Interviewer: The target is a response regulatory domain-containing protein from unclassified Chloroflexota.

Target sequence: MVSLFLFWVEMRVVVFTGSRELSQNISLVLKMRWPELSLIEVSEAREAIELIHRQSPHVVILHFHPDAGDCPDLISQIRSFSDVPIIVLSKSQDVMDKVRVLEMGADDWIDPSSVPMEFIAKVNAILRRCPPTIITPSPLSSVAD

Starting binder: DSFFNSEGLRRLAEDLQEFRKRHGKDGDKEEFREFYERLKEKHGDYLSEEELRYLAALVFENQ

In silico complex, binder last:
């Protein structure tokens, strides 16, 4: 029996990356746990900021190579207006890169070589702390259909 | 080499979705065991038994 009072709405994700293959792989992994996934890929920081404002995603995934030069600025800009969960995806083995992005406001860091289950588990853990809006059985809305 | 092996990842995702469509969330123990053994046969070369159990559990709500 499905509870009408505890219902996940469509999972909304914004992925900041220049790699279409990476965004497709993220989509495949997240659909294993959230079959009703809505994922939007962006490669421009300004567009990412606008999407986060308009779409109110449940999680933002930032693909950064630290040598690219502007990694922490995007995190800081998002944090100026949003508490949305941010997961950084990076191959960097430099512990100080991880420290910097976490101090700028990222919630977690994932190595792209990780297995799908680790990525799912990290996203799930973040959503437990900041769950999406749960649709209640009020007269104004219904999740039955 | 890349973020997850794309071909293996696609096959895994398809297997999970196919099972969901076929059984929904109310598969019985025999169906779960058969699904688990199929996952192990197809994906056991790169996934541990613990990882396989985790993925199979994503499909079954009442395990």
């Amino acid at each position: 029996m499905v509870s009408l009072f505890l219902f996940w709405v469509e999972m909304r994700v914004v992925v900041f990356t220049g790699s279409r293959e990476l965004s497709q792989n993220i989509s495949l992994v997240l659909k294993m746990r959230w079959p009703e996934l809505s994922l939007i890929e962006v490669s421009e920081a300004r567009e990412a900021i606008e999407l986060i404002h308009r779409q109110s995603p449940h999680v933002v995934i930032l693909h950064f190579h630290p040598d690219a030069g502007d990694c922490p600025d995007l995190i800081s800009q998002i944090r100026s207006f949003s508490d949305v969960p941010i997961i950084v995806l990076s191959k960097s083995q430099d512990v100080m890169d991880k420290v910097r992005v976490l101090e700028m406001g990222a919630d977690d860091w994932i190595d792209p070589s990780s297995v799908p289950m680790e990525f799912i588990a990290k996203v799930n853990a973040i959503l437990r702390r900041c769950p999406p809006t749960i649709i209640t059985p009020s007269p104004l809305s219904s999740v039955a259909d | 080499d890349s973020f997850f092996n794309s071909e293996g990842l696609r096959r895994l995702a398809e297997d999970l979705q196919e099972f969901r469509k076929r059984h929904g969330k109310d598969g019985d123990k025999e169906e779960f065991r058969e699904f688990y053994e199929r996952l192990k046969e197809k994906h056991g070369d790169y996934l541990s038994e613990e990882e396989l159990r985790y993925l199979a559990a994503l499909v079954f709500e009442n395990q």

Designer: All structures and binding changes here are computed predictions, not observations.

Interviewer: Do the binder swaps Ser2Gly, Ser6Thr and Glu51Val improve complementarity?

Designer: No, predicted binding worsens sharply, with no reliable pose. In the baseline, our best design so far, loop residue Ser2 grazes the target's Pro112, Ser6 in helix 1 hydrogen-bonds to its Glu21 and Asn25, and Glu51 in helix 3 lies against its Met117. Threonine keeps the hydroxyl, so I suspect the other swaps.

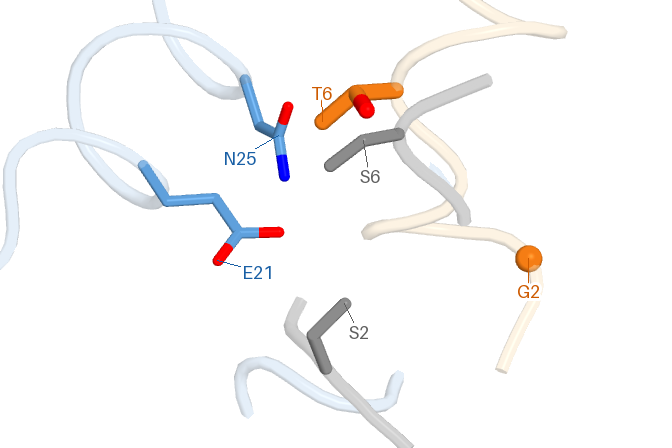
Ser6Thr and Ser2Gly near target Glu21 and Asn25, with old side chains gray, new ones orange and target residues blue. Here and below, any dashes link polar atoms that lie close in one sampled model; some don't hold up in repeat predictions, and the text doesn't count them.

Interviewer: Tell me plainly whether Phe4Ser, Ala13Gln and Tyr54Glu help or harm.

Designer: They harm predicted binding, and placement becomes uncertain. Phe4 only skims the target, but Ala13 in helix 1 meets its Leu28, and Tyr54 in helix 3 covers its Met117 and Ile120. Polar replacements may suit those greasy surfaces poorly.

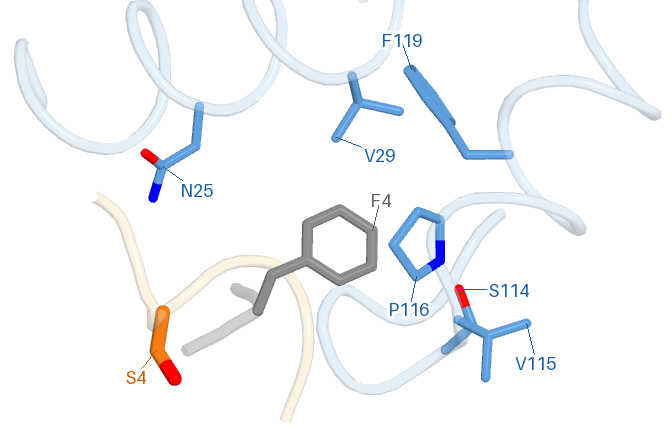
Phe4Ser with target Asn25, Ser114 and Phe119.

Interviewer: Sort Leu9His with Leu12Asn: stronger binder, weaker binder or no change?

Designer: Much weaker, the model says, with no convincing pose. These helix 1 leucines cover the target's Asn25, Leu28, Val29 and Met32, a mostly nonpolar patch where polar groups probably shed water for little return.

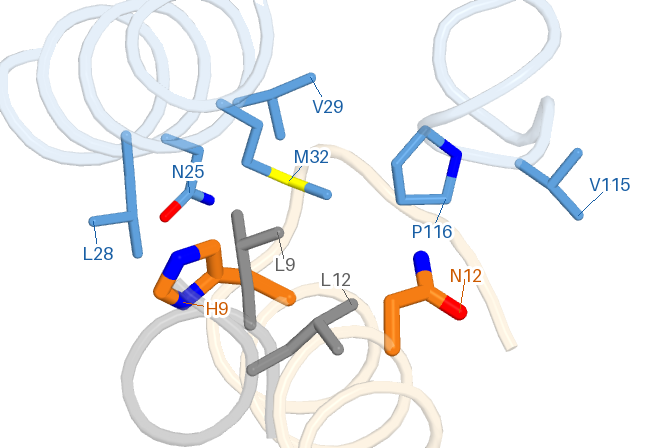
Leu9His and Leu12Asn with target Leu28, Val29 and Met32.

Interviewer: Do Tyr54Met and Leu58Arg strengthen the hold?

Designer: No, predicted binding gets far weaker, and the pose is unresolved. Tyr54 loses its ring, while Leu58, resting on the target's Met32 and Arg33 from helix 3, becomes a positive charge that Arg33 could repel.

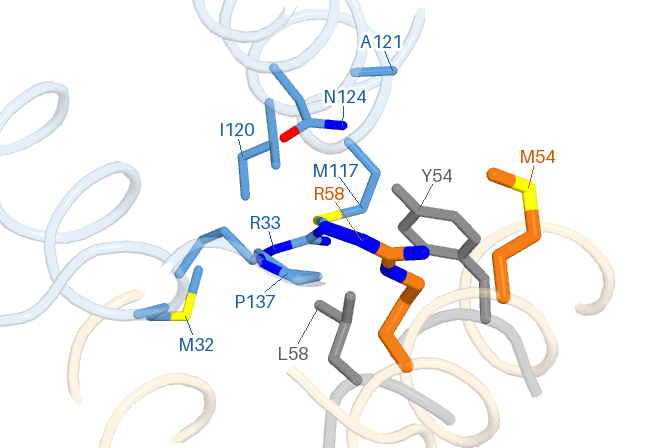
Leu58Arg and Tyr54Met with target Met32, Arg33 and Ile120.

Interviewer: Do Arg10Phe and Leu12Asp improve the fit?

Designer: No, computed binding worsens greatly, leaving no dependable pose. Arg10 in helix 1 just brushes the target's Leu28. The likelier problem is a charge where Leu12 covers the target's Met32.

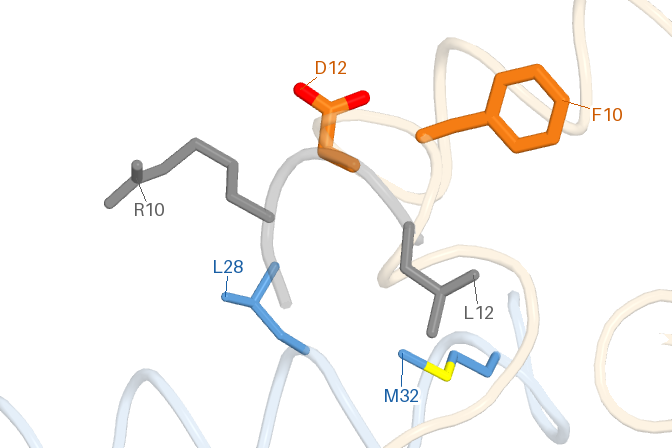
Arg10Phe and Leu12Asp, overlaid on the baseline pose, with target Leu28 and Met32.

Interviewer: Do Phe3Leu, Phe4Thr and Lys25Pro help or harm?

Designer: Neither, really, in the prediction. In the opening loop, Phe3 touches the target's Leu22, Pro112 and Phe119. Leucine keeps Pro112, reaches Val29 and Leu89, and adds backbone hydrogen bonds, perhaps an even trade. Binder position 4 stays marginal, and loop position 25 has no lasting contact.

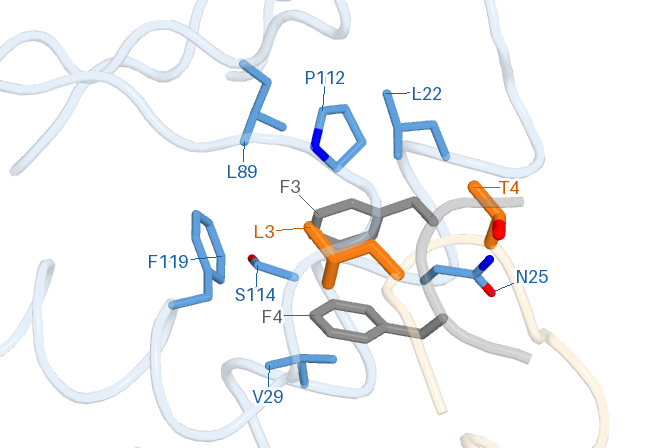
Phe3Leu and Phe4Thr with target Leu22, Val29 and Pro112.

Interviewer: Which bin for Phe3Leu with Leu55Glu?

Designer: A far weaker predicted binder, with no settled pose. Phe3Leu was just tolerated, so suspicion falls on the charge replacing Leu55, which sits in helix 3 against the target's nonpolar Met117.

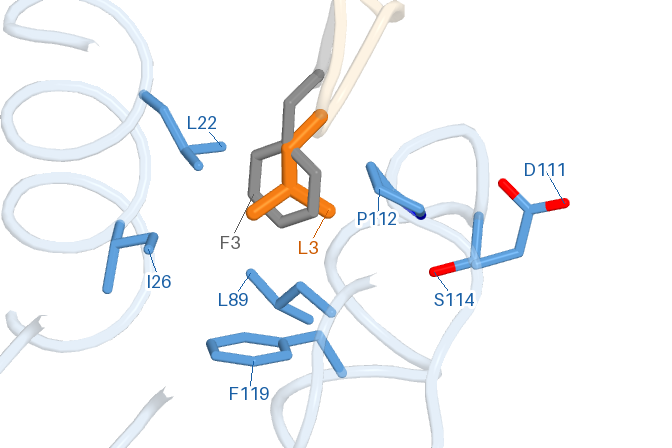
Phe3Leu with target Leu22, Pro112 and Phe119.

Interviewer: Do Phe3Leu and Phe4Glu tighten the grip?

Designer: No, predicted binding stays roughly level. Glu4 forms a salt bridge with the target's Lys91, but the pose shifts and the binder's Leu9 leaves the target's Leu28, possibly cancelling the gain.

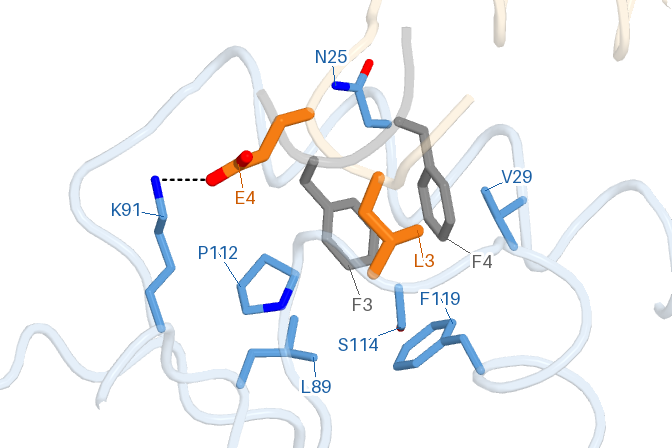
Phe3Leu and Phe4Glu with target Lys91 and Pro112.

Interviewer: Is complementarity better with just Phe3Leu and Lys25Pro?

Designer: No, modelled binding is about unchanged. Leu3 keeps the target's Leu22 and Pro112 and trades Phe119 for Leu89, while Pro25 has no steady contact. The baseline remains the starting design.

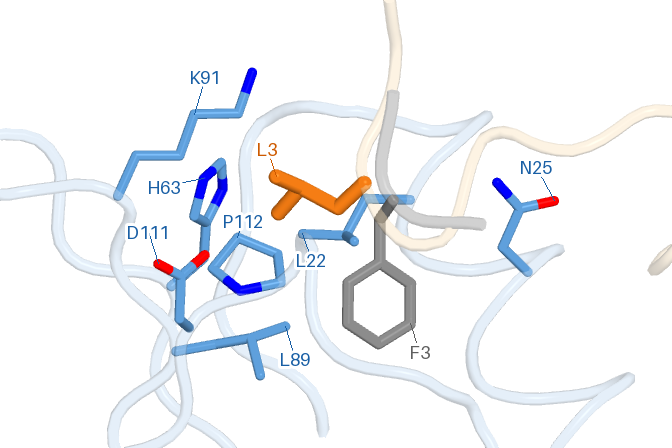
Phe3Leu with target Leu22, Leu89 and Pro112.

Interviewer: Plainly, do Arg20Glu, Tyr54Phe and Leu58Tyr help or harm?

Designer: They harm predicted binding badly, and no trustworthy pose emerges. Arg20 in helix 1 donates a hydrogen bond to the target's Met32 backbone, which glutamate cannot do. Losing the Tyr54 hydroxyl or crowding position 58 could also contribute.

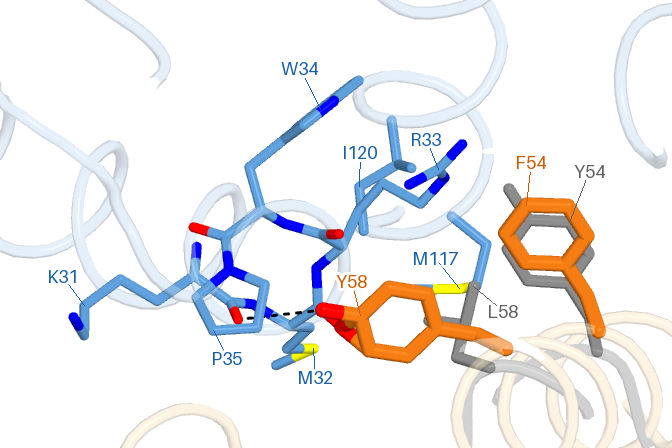
Leu58Tyr and Tyr54Phe with target Met32, Arg33 and Met117.

Interviewer: How would you sort Glu51Lys, Leu55Tyr and Leu58Glu?

Designer: Much weaker by prediction, with placement in doubt. Both Glu51 and Leu55 flank the target's Met117, so reversed charge and extra bulk arrive together. Glu58 might attract the target's Arg33, but would cover its Met32 poorly.

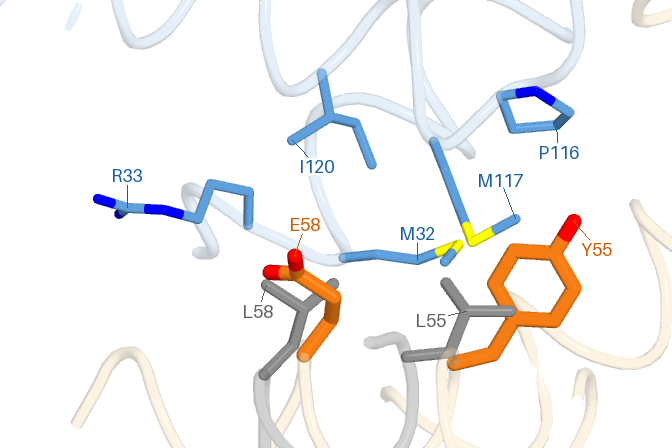
Leu55Tyr and Leu58Glu with target Met32, Arg33 and Met117.

Interviewer: Do Asp1Asn, Ser6Thr and Ala13Thr strengthen the hold?

Designer: Yes, predicted binding strengthens, making this the baseline. Thr13 keeps alanine's contact with the target's Leu28 and adds a hydrogen bond to that residue's backbone. Thr6 preserves serine's bonds, and terminal Asn1 stays peripheral. The new bond is a plausible cause, though no step isolates it.

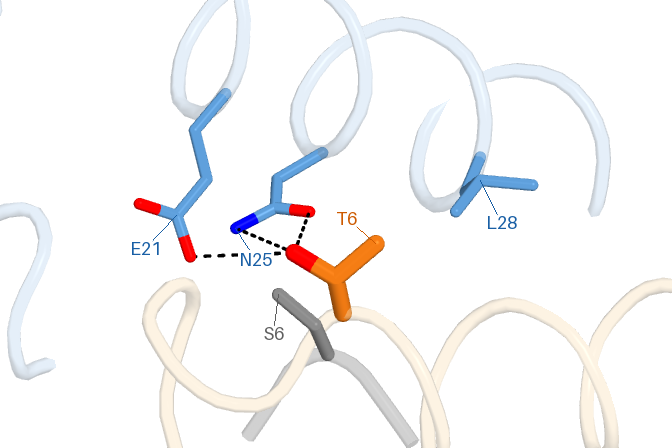
Ser6Thr with target Glu21, Asn25 and Leu28.

Interviewer: Do Arg20Met and Tyr54Phe improve complementarity?

Designer: No, predicted binding falls steeply, without a credible pose. Methionine cannot make Arg20's bond to the target's Met32 backbone. But Tyr54Phe again accompanies that loss, so I cannot separate them.

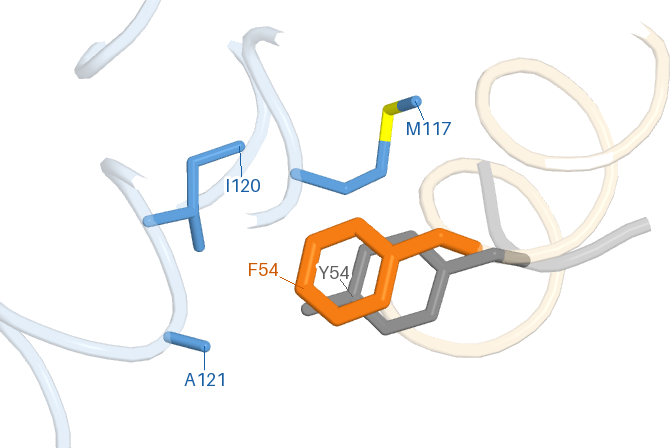
Tyr54Phe, overlaid on the baseline pose, with target Met117 and Ile120.

Interviewer: Do Phe4Asn and Gly27Ala help or harm?

Designer: They help in the model, and both carry forward. Asn4 only grazes the target's Lys91, which Phe4 leans on in the baseline, and loop position 27 has no steady contact either way. The binder's Tyr54 regains the target's Ile120, but the swapped residues' own contacts don't explain the gain.

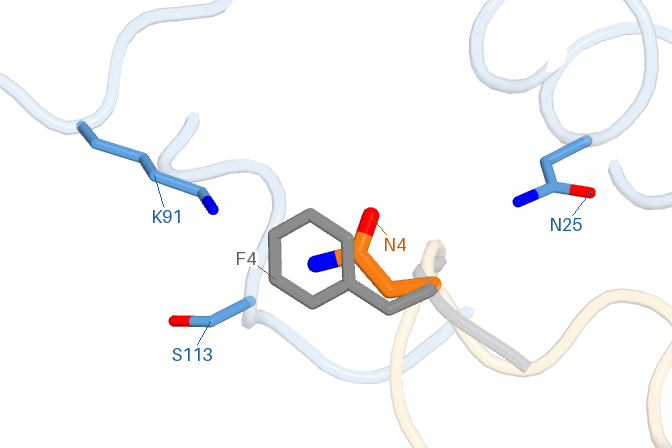
Phe4Asn with target Asn25, Lys91 and Ser113.

Interviewer: Where do Leu16Asp and Leu58Gly belong?

Designer: With the far weaker binders, by prediction, and the pose is unreliable. These leucines meet the target's Met32 from helices 1 and 3. Aspartate and glycine remove that nonpolar cover and may also destabilize the helices.

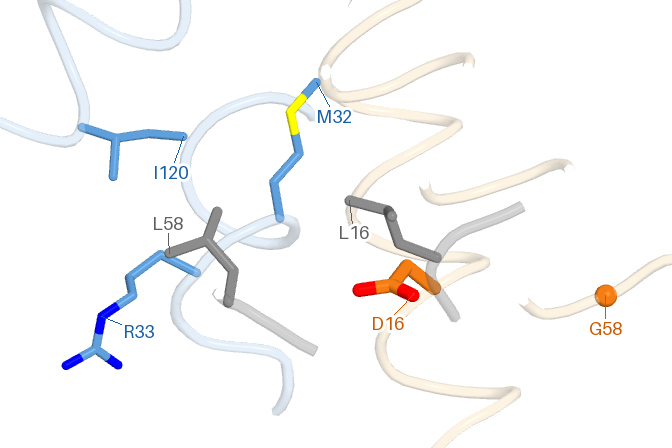
Leu58Gly and Leu16Asp, overlaid on the baseline pose, with target Met32 and Arg33.

Interviewer: Do Phe3Leu and Gln17Glu strengthen binding?

Designer: No, it is predicted to weaken. Leu3 reproduces phenylalanine's contacts. In helix 1, though, Gln17 rests on the target's Pro35, whereas Glu17 merely brushes its Lys31, which may account for the decline.

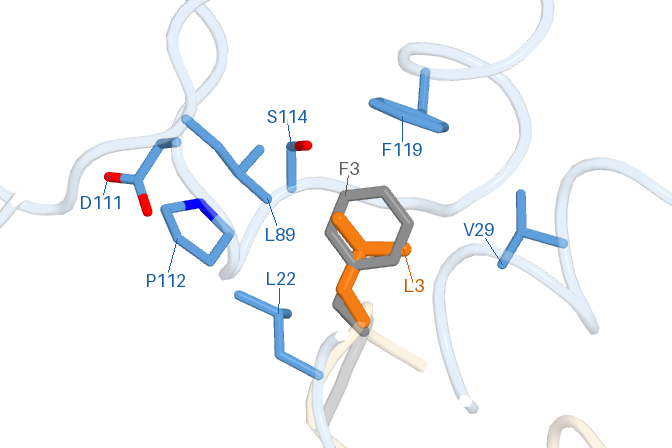
Phe3Leu with target Val29, Pro112 and Phe119.

Interviewer: Do Asn1Gln, Ser2Gly and Thr13Ala improve the fit?

Designer: No, computed binding worsens. Ala13 touches the target's Met32 but cannot make threonine's hydrogen bond to its Leu28. Gly2 loosens contact with the target's Ser113, and Gln1 makes no lasting contact. The binder's Arg10 and Gln17 also lose packing. This fits a role for Thr13 without proving it.

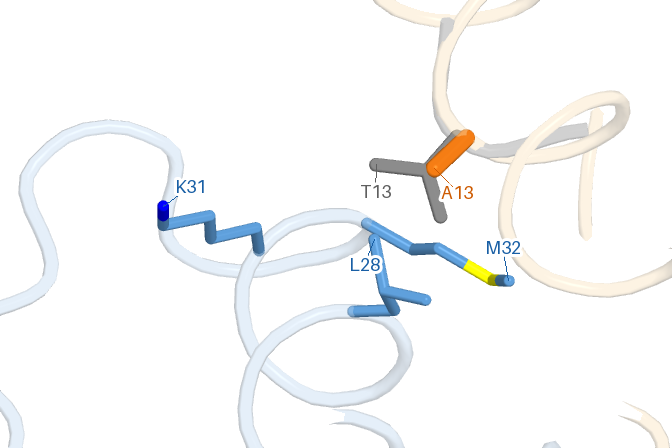
Thr13Ala with target Leu28, Lys31 and Met32.

Interviewer: Tell me plainly whether Leu55Ala and Glu61Asp help or harm.

Designer: They help predicted binding and join the baseline. Ala55 largely withdraws from the target's Met117. In the tail, the shorter Asp61 keeps the salt bridge to the target's Arg33 and now packs against it. The binder's Asn62 gains a hydrogen bond to Arg33, and its Gln63 reaches the target's Trp34 and Glu36. Smaller side chains may let the tail settle closer.

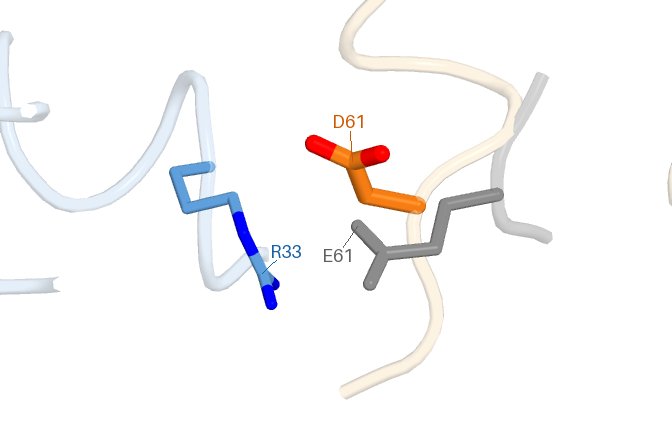
Glu61Asp with target Arg33.

Interviewer: Stronger, weaker or unchanged for Phe3Leu with Asn62Pro?

Designer: Far weaker, the model predicts. Leu3 trades the target's Pro116 for Pro112 and gains backbone bonds. Pro62 keeps the bond to the target's Arg33, but neighboring Gln63 loses the target's Glu36. Proline's rigidity may misdirect the tail, though Leu3 could share the blame.

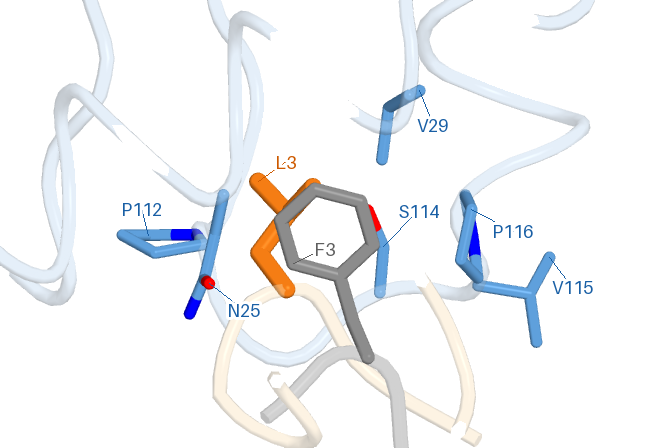
Phe3Leu with target Val29, Pro112 and Pro116.

Interviewer: Which design is best overall?

Designer: The one carrying Asp1Asn, Phe4Asn, Ser6Thr, Ala13Thr, Gly27Ala, Leu55Ala and Glu61Asp. It is predicted to bind far better than the start, with a confidently modelled interface.

Final sequence: NSFNNTEGLRRLTEDLQEFRKRHGKDADKEEFREFYERLKEKHGDYLSEEELRYAAALVFDNQ

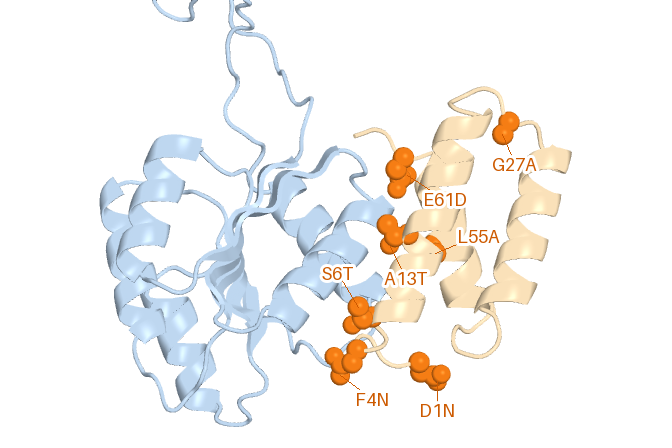
The final complex, with the target pale blue, the binder pale orange and side chains that differ from the start as orange spheres.

Interviewer: What does this target want from a binder?

Designer: The predictions favor nonpolar cover for its Leu28, Val29 and Met32, supplied by binder leucines 9, 12, 16 and 58 with Phe3, and a tyrosine at 54 against its Met117 and Ile120. Position 55 can be small.

Around that core, they favor hydrogen bonds from binder Thr6 to target Asn25, Thr13 to the target's Leu28 backbone, and Arg20 to its Met32 backbone. In the tail, they favor a short acid at 61 for the target's Arg33, with Gln63 reaching its Glu36.

They disfavor polar or charged replacements for the starting leucines, loss of Arg20 or Tyr54, and proline at 62. Since every step combines swaps, each single-position preference remains an inference.